Student: An arginine on one of the target's helices, flanked by lysines, stands out at this site. The target is a DUF4160 domain-containing protein from Cyanophyceae, or possibly one domain of it: MATVLRIDGYIVRIWSNDHLPCHVHIFKDNGECVINLVGENGNPELREFYGMKRKEVAKAIRIVYEHQKQLIAEWNQIHGE

The starting binder is an antibody Fv: VH: QVQLVQSGAEVKKPGSSVKVSCKASGGTDELAVDSWVRQAPGQGLEWMGWILPSFGTANYAQKFQGRVIITADESSNTAYMELNSLKSEDTAVYYCAKEPELLENVKSADIDDAFDIWGQGTMVTVSS VL: DIVLTQTPLSLPVSLGDQASISCRSSQSLLNSNGNNDLHWYLQKPGQSPKLLIYKGSNRFSGVPDRFSGSGSGTDFTLKISRVEAEDLGVYFCSQDLRGSPITFGAGTKLELK

Here is the predicted structure of the unmutated complex.
């Protein structure tokens, strides 16, 4: 598991042994959500979440959207292209 | 100054469905509706679910999971709550509600999750 | 689900009285940021609920200072220092603690004797 981004108290991580589709795990305090990466300009897809309020989930999705190019590159580097 | 205006009262038969609308107006926000809450006659308040309109994501109370669908149409600034397989126990006033606007310079620790604006309510009566 | 127990369920008062309403939570509402995720609403007859107090003790914009919220963890109190006619109605506490569905207390009806 690799931390690939830290911003505003959110921690974005990629598991080294995880499966497609391309996705990230986003943590805030004891909460987590899993967000699928769709493409540089696509809308990320919330797959599931736990222990987060509505606005925290919204901010997590926005962080992923704003950094999606970087996160896709990090995924490809970790899992091979 | 956001206002939430809901569709009119409805009378439904058991087993049917109802779809209540909630239009946000008077503000500069995109879509302001965040949650749906109901109140049976003479009873307390019961949260049904919330929505993230920009992402199409909804979260429902377990009691309503499988029967409720909450959606939004950003182009019309309108949210919808659809309740299926209606029973007499679903007779209630249904409210849409919103949380306070999140200011850009507000730290995440200052996020407020209370409902500051409510629609006027929509009475749904389920009777045979 | 987190259960909120309000007492009393009915509170008869005279105008000018001090009123006190209790909300007890089945779990601590103190979040990891040190805030209590407990809010108070007033529903006047024939109206929608209106927010009074958020995060235990913060008055919402436009709420008179005769309203105050206190408490932490599991025990919370709403006080009205001098009841006015516009304060009559049903008071609800509500919680939105992370990881739990939003729930409401059963309500406390503030009414004239």
């Amino acid at each position: 598991m690799a931390t690939v981004l830290r911003i505003d108290g959110y921690i974005v991580r990629i598991w080294s042994n995880d499966h497609l589709p391309c996705h990230v795990h986003i943590f805030k305090d004891n909460g987590e959500c899993v967000i699928n990466l769709v493409g540089e300009n696509g809308n990320p897809e919330l797959r599931e979440f736990y222990g987060m309020k509505r606005k925290e989930v919204a901010k997590a999705i926005r962080i992923v959207y704003e950094h999606q190019k970087q996160l896709i590159a990090e995924w490809n580097q970790i899992h091979g292209e | 100054q956001v206002q939430l205006v809901q569709s009119g009262a409805e009378v439904k038969k058991p087993g049917s469905s109802v779809k209540v609308s909630c239009k946000a107006s008077g503000g500069t926000d995109e879509l302001a509706v965040d949650s749906w809450v109901r109140q049976a006659p003479g009873q307390g308040l019961e949260w049904m679910g919330w929505i993230l309109p920009s992402f199409g994501t909804a979260n429902y109370a377990q009691k309503f999971q499988g029967r409720v669908i909450i959606t939004a149409d950003e182009s019309s600034n309108t949210a919808y709550m659809e309740l299926n397989s209606l029973k007499s126990e679903d007779t209630a006033v249904y409210y849409c509600a919103k949380e306070p606007e999140l200011l850009e310079n507000v730290k995440s620790a200052d996020i407020d999750d209370a409902f500051d604006i409510w629609g006027q309510g929509t009475m749904v009566t389920v009777s045979s | 689900d987190i259960v909120l127990t309000q007492t009393p369920l009915s509170l008869p008062v005279s105008l000018g009285d001090q009123a006190s309403i209790s909300c007890r939570s089945s779990q601590s509402l103190l979040n990891s940021n040190g805030n209590n995720d407990l809010h108070w609403y007033l529903q006047k007859p024939g109206q929608s609920p209106k927010l009074l107090i958020y995060k235990g003790s913060n008055r919402f914009s436009g709420v008179p200072d005769r309203f105050s919220g206190s408490g932490s963890g599991t025990d919370f109190t709403l006080k009205i220092s001098r009841v006015e006619a516009e304060d009559l109605g049903v008071y609800f506490c509500s919680q939105d603690l992370r990881g739990s569905p939003i729930t409401f207390g059963a309500g406390t009806k503030l009414e004239l004797k």

Tutor: That arginine is R54, between K53 and K55. Numbering runs sequentially along each chain; binder residues carry VH or VL, and unlabelled residues are the target's. Every structure and binding effect here is inferred by computation, not observed. Each mutant is built on and compared with the incumbent, the best design so far.

Student: VH D112 grazes K55, and VL D37 forms a salt bridge with K53. Is VH D112F/VL D37A neutral for binding?

Tutor: No, it's predicted to be detrimental. The phenylalanine finds no steady partner, and the alanine only brushes K53. Losing an acid beside that lysine probably hurts.

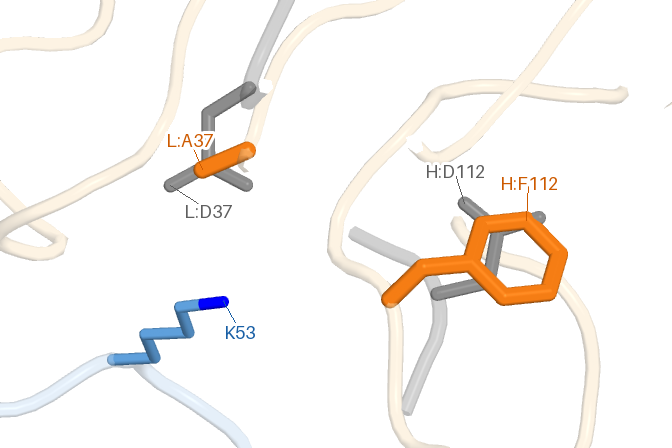
VH D112F/VL D37A near target K53, with old side chains gray, new ones orange and target residues blue. In every panel, a dashed line is a polar contact in that particular model; the description keeps to bonds found in a majority of the models.

Student: VH T57 rests on L46, while VH E99 pairs with R54 and K55. Any benefit from VH T57K/E99G?

Tutor: None, it's a predicted liability. The lysine still meets L46, but glycine forms no salt bridges and the pose shifts. Adding positive charge and removing negative charge likely suits this basic site poorly.

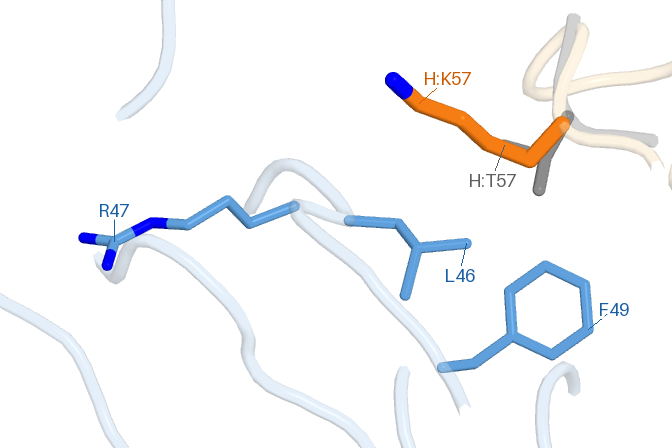
VH T57K with target L46, R47 and F49, the old binder laid onto the new pose.

Student: VH P53 skims R54, and VH E99 has those salt bridges. Does VH P53E/E99I make the association less stable?

Tutor: Yes, modelled stability falls. The new glutamate has no lasting contact, and isoleucine lies against R54 without balancing its charge. VH D112 picks up K55, apparently without making up the loss.

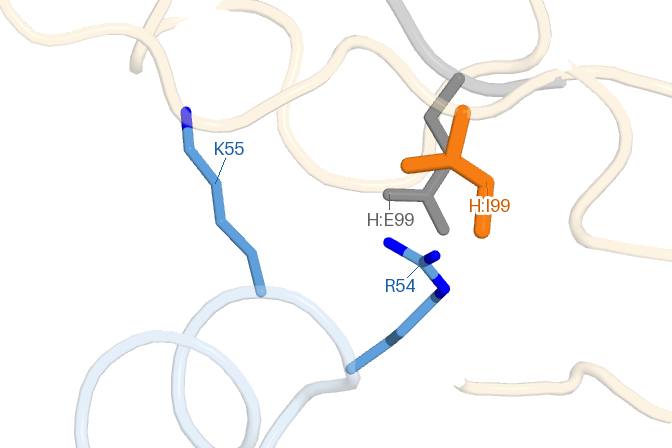
VH E99I with target R54 and K55.

Student: VH D34 makes a salt bridge with R54, and VH L102 hardly reaches K55. Will VH D34I/L102D engage the target more strongly?

Tutor: Yes, more strongly in the prediction, making this the incumbent. The isoleucine loses steady contact and the aspartate only grazes K55, but VH L31 now settles against A58, K59 and R62. That packing, or the added acid near K55, may outweigh the lost bridge.

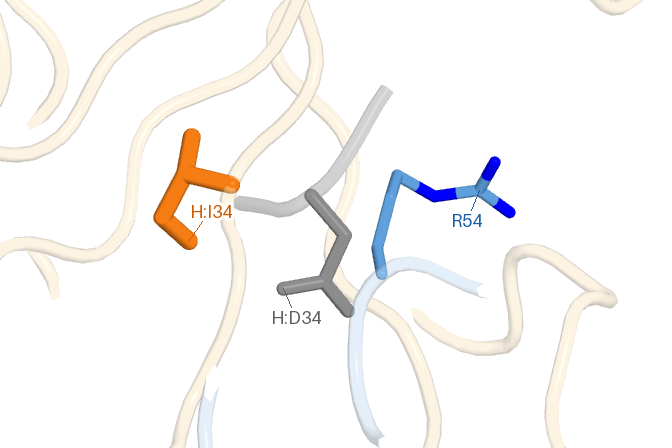
VH D34I with target R54.

Student: VH F55 lies across N43, P44, I61, R62 and Y65. VL R98 touches G51 and K53, hydrogen-bonds to the G51 backbone and pairs with E56. Does VH F55Y/VL R98P reduce the hold?

Tutor: Yes, the predicted hold is reduced. Tyrosine loses N43 and P44, while proline keeps the packing without the polar bonds. The hydroxyl may fit that patch poorly, though either mutation could be responsible.

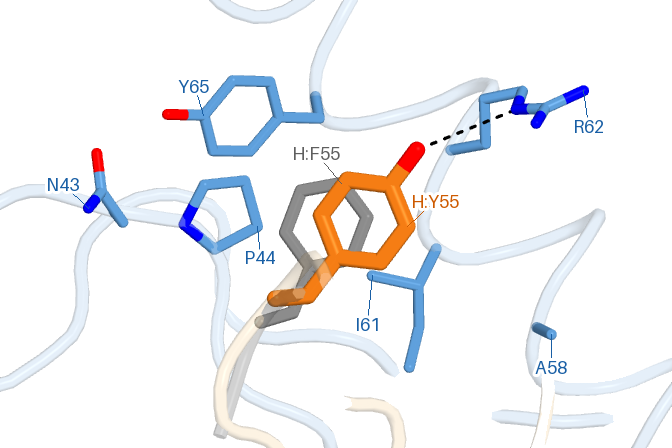
VH F55Y with target N43, P44, A58, I61, R62 and Y65.

Student: VH S35 only brushes R54, and VL R98 sits against G51 and K53. Is VH S35G/VL R98F neutral?

Tutor: No, it's computed to be very detrimental. Glycine has no steady contact, and phenylalanine merely skims F49 and M52. The ring may fit badly against this target loop, and glycine may loosen CDR-H1.

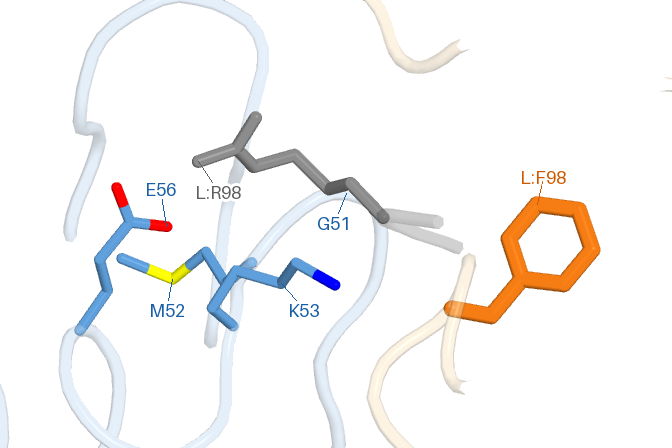
VL R98F with target G51, M52, K53 and E56.

Student: VH L52 packs against A58 and I61, and VL R98 retains its loop contacts. Any benefit from VH L52W/VL R98L?

Tutor: None, it's a large predicted liability. No reliable pose emerges, so contacts cannot explain it. Tryptophan might simply be too bulky against the helix.

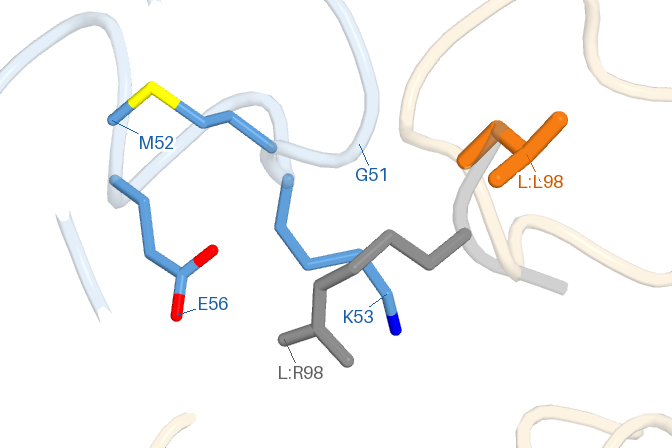
VL R98L with target G51, M52, K53 and E56.

Student: With VH L52 on that helix and VH E101 just brushing K55, does VH L52A/E101F destabilize the association?

Tutor: Yes, it's predicted to be less stable. Phenylalanine reaches K55 and K59, but alanine scarcely meets A58, and VH L31 loses its helix contacts. Alanine is probably too short to cover this nonpolar surface.

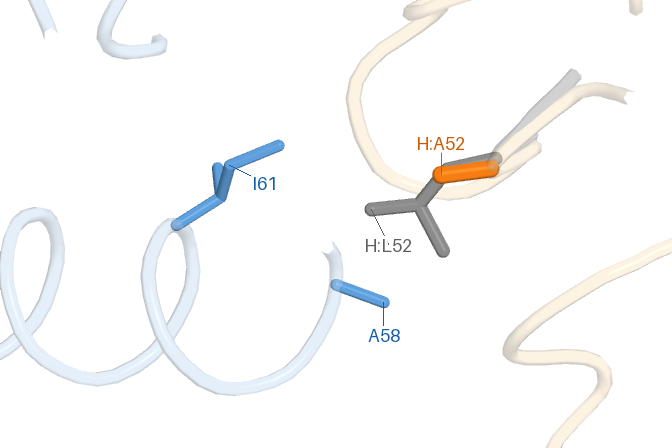
VH L52A with target A58 and I61.

Student: VH T57 touches L46 and I61, and VL N31 grazes K53. Will VH T57L/VL N31Y engage more strongly?

Tutor: No, less strongly in the model. Leucine keeps the same partners, and tyrosine only skims D29 and N30. VH W50 loses V57 and VH F55 loses N43, so the extra bulk may disturb neighbouring packing.

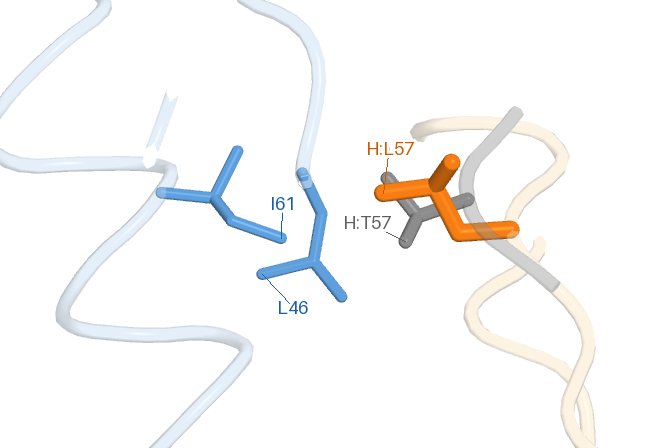
VH T57L with target L46 and I61.

Student: VH W50 spans F49, R54 and V57, while VH D102 lightly touches K55. Does VH W50Y/D102N reduce the hold?

Tutor: Yes, the predicted hold drops sharply. Tyrosine retains only R54, asparagine still grazes K55, and VH L31 comes off the helix. The smaller ring and the missing charge could both contribute.

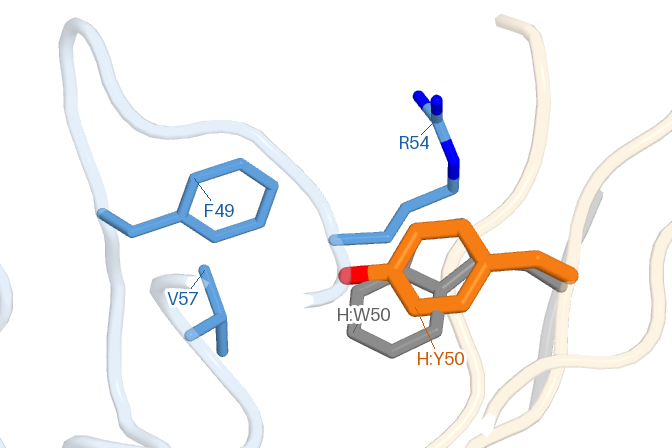
VH W50Y with target F49, R54 and V57.

Student: VH L52 contacts A58 and I61, and VL I102 leans on R54. Is VH L52I/VL I102V neutral?

Tutor: No, it's predicted to be beneficial and becomes the incumbent. Isoleucine covers V57 and A58, valine eases away from R54, and VH S54 gains a hydrogen bond to R62, although VH L31 loses its packing. Branching nearer the backbone may seat CDR-H2 better, but the valine could share the credit.

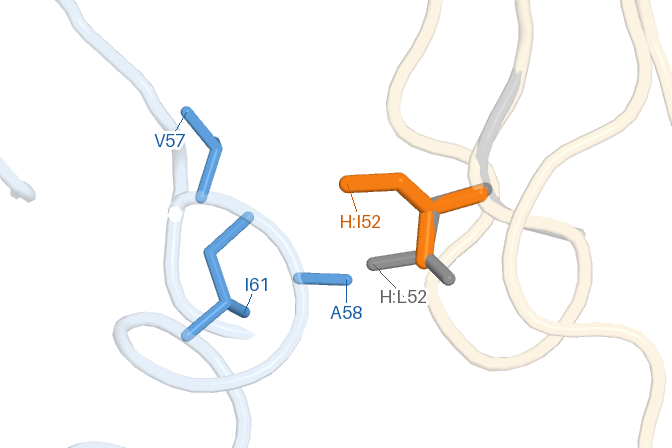
VH L52I with target V57, A58 and I61.

Student: Now VH I52 sits on V57 and A58, and VL V102 barely reaches R54. Any benefit from VH I52N/VL V102N?

Tutor: None, the predicted penalty is large. VL N102 hydrogen-bonds to R54, but the salt bridge between VL D96 and R54 disappears. VH N52 only brushes A58 and I61, and VH S54 loses R62. A polar amide likely suits that nonpolar surface poorly.

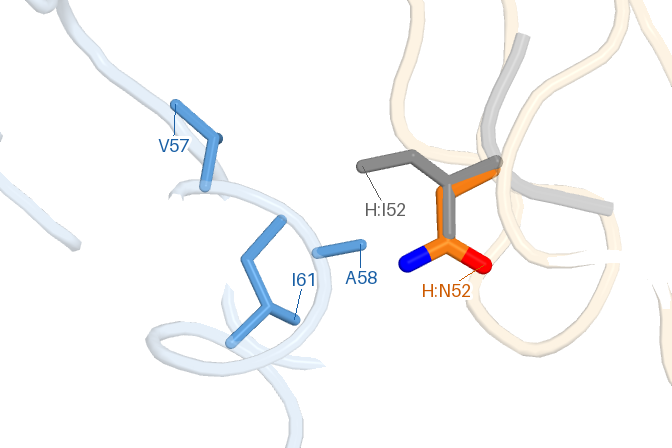
VH I52N with target V57, A58 and I61.

Student: Starting from those same contacts, does VH I52M/VL V102Q make the association less stable?

Tutor: Yes, far less stable in the prediction. Methionine moves to A58 and I61, and glutamine hydrogen-bonds to R54. VH W50 loses F49, and VH S54 again loses R62. Shape seems to matter as well as hydrophobicity, and an amide beside R54 may unsettle its surroundings.

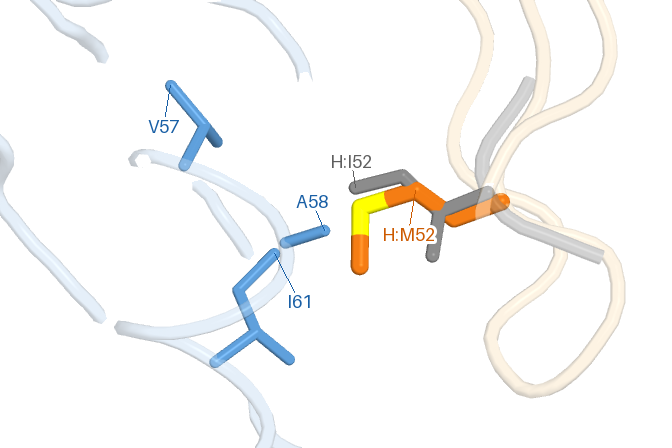
VH I52M with target V57, A58 and I61.

Student: VH F55 covers its patch from N43 and P44 to Y65, and VH D112 now rests on K55. Will VH F55D/D112Y engage more strongly?

Tutor: No, predicted engagement is much weaker. Aspartate keeps only I61, and VH S54 loses R62, though the tyrosine makes a backbone hydrogen bond with K55. A small acid probably cannot replace the ring's broad packing, even near an arginine.

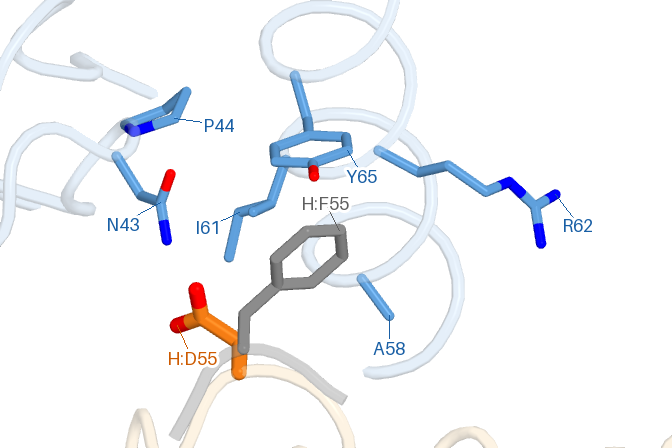
VH F55D with target N43, P44, A58, I61, R62 and Y65.

Student: VH F55 has that patch, and VH P100 makes a backbone hydrogen bond with K55. Does VH F55W/P100D reduce the hold?

Tutor: Yes, the modelled hold is reduced. Aspartate preserves the backbone bond, but tryptophan misses P44, and VH S54 loses R62. The larger ring may fit less well, or CDR-H3 may miss proline's rigidity.

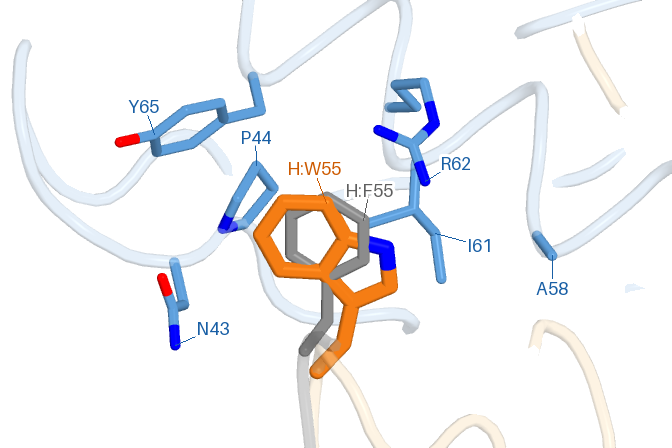
VH F55W with target N43, P44, A58, I61, R62 and Y65.

Student: VH E99 pairs with R54 and touches K55, while VL V102 grazes R54. Is VH E99L/VL V102L neutral?

Tutor: No, it's predicted to be detrimental. VH L99 touches K55 and VL L102 presses on R54, which loses its bridges to the glutamate and VL D96. VH D113 pairs with R54 instead, seemingly an incomplete substitute.

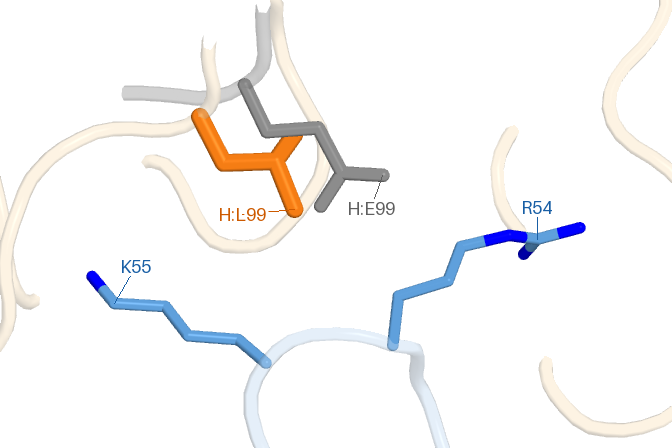
VH E99L with target R54 and K55.

Student: VL R98 lies along G51, M52 and K53, pairing with E56 but sitting close to K53's positive charge. VL G99 skims G51 and M52. Any benefit from VL R98P/G99D?

Tutor: Yes, a predicted benefit, so this becomes the incumbent. Proline packs against G51 and K53, while aspartate meets Y50 and hydrogen-bonds to the G51 backbone. Relieving repulsion and adding that bond may outweigh losing E56. VL R98P was also in a mutant that fared worse, so its value may depend on its companions.

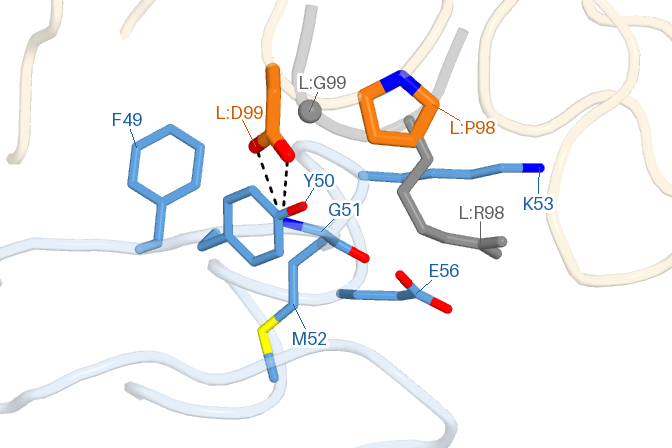
VL R98P/G99D with target F49, Y50, G51, M52, K53 and E56.

Student: Which design is best overall?

Tutor: That one, carrying VH D34I/L52I/L102D and VL R98P/G99D/I102V. It is predicted to bind far better than the start, with a confidently modelled interface: VH: QVQLVQSGAEVKKPGSSVKVSCKASGGTDELAVISWVRQAPGQGLEWMGWIIPSFGTANYAQKFQGRVIITADESSNTAYMELNSLKSEDTAVYYCAKEPEDLENVKSADIDDAFDIWGQGTMVTVSS VL: DIVLTQTPLSLPVSLGDQASISCRSSQSLLNSNGNNDLHWYLQKPGQSPKLLIYKGSNRFSGVPDRFSGSGSGTDFTLKISRVEAEDLGVYFCSQDLPDSPVTFGAGTKLELK

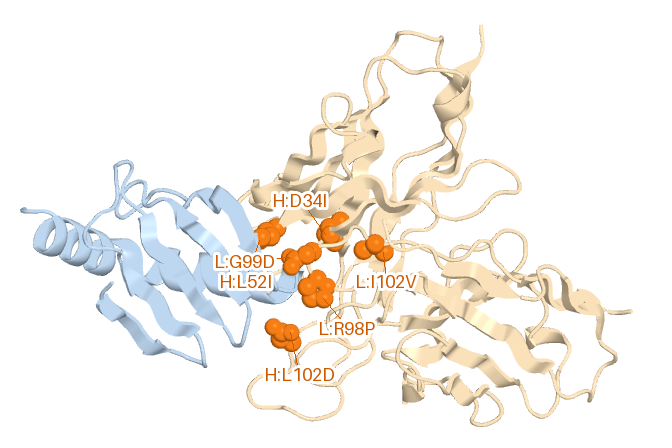
The final complex, with the target pale blue, the binder pale orange and side chains that differ from the start as orange spheres.

Student: What does this target want from a binder?

Tutor: The predictions favor acids around its basic stretch: VH D113 and VL D37 at K53, VH E99 and VL D96 at R54, and VH D102 at K55. Placement seems to matter, since the acid at VH 34 proves dispensable.

They also favor closely fitted nonpolar side chains: VH W50 across F49, R54 and V57, VH I52 on V57 and A58, and VH F55 between P44 and the helix at I61, R62 and Y65. Nearby, VH T57 meets L46 and I61, and VH S54 hydrogen-bonds to R62. Against the stretch from Y50 to K53, they favor VL P98 with VL D99.

Mutations come in pairs, so individual blame is uncertain. Still, the predictions argue against removing the acid at VH 99, shrinking VH W50, replacing VH F55, putting tiny, bulky, flexible or polar residues at VH 52, and adding bulk or an amide at VL 102.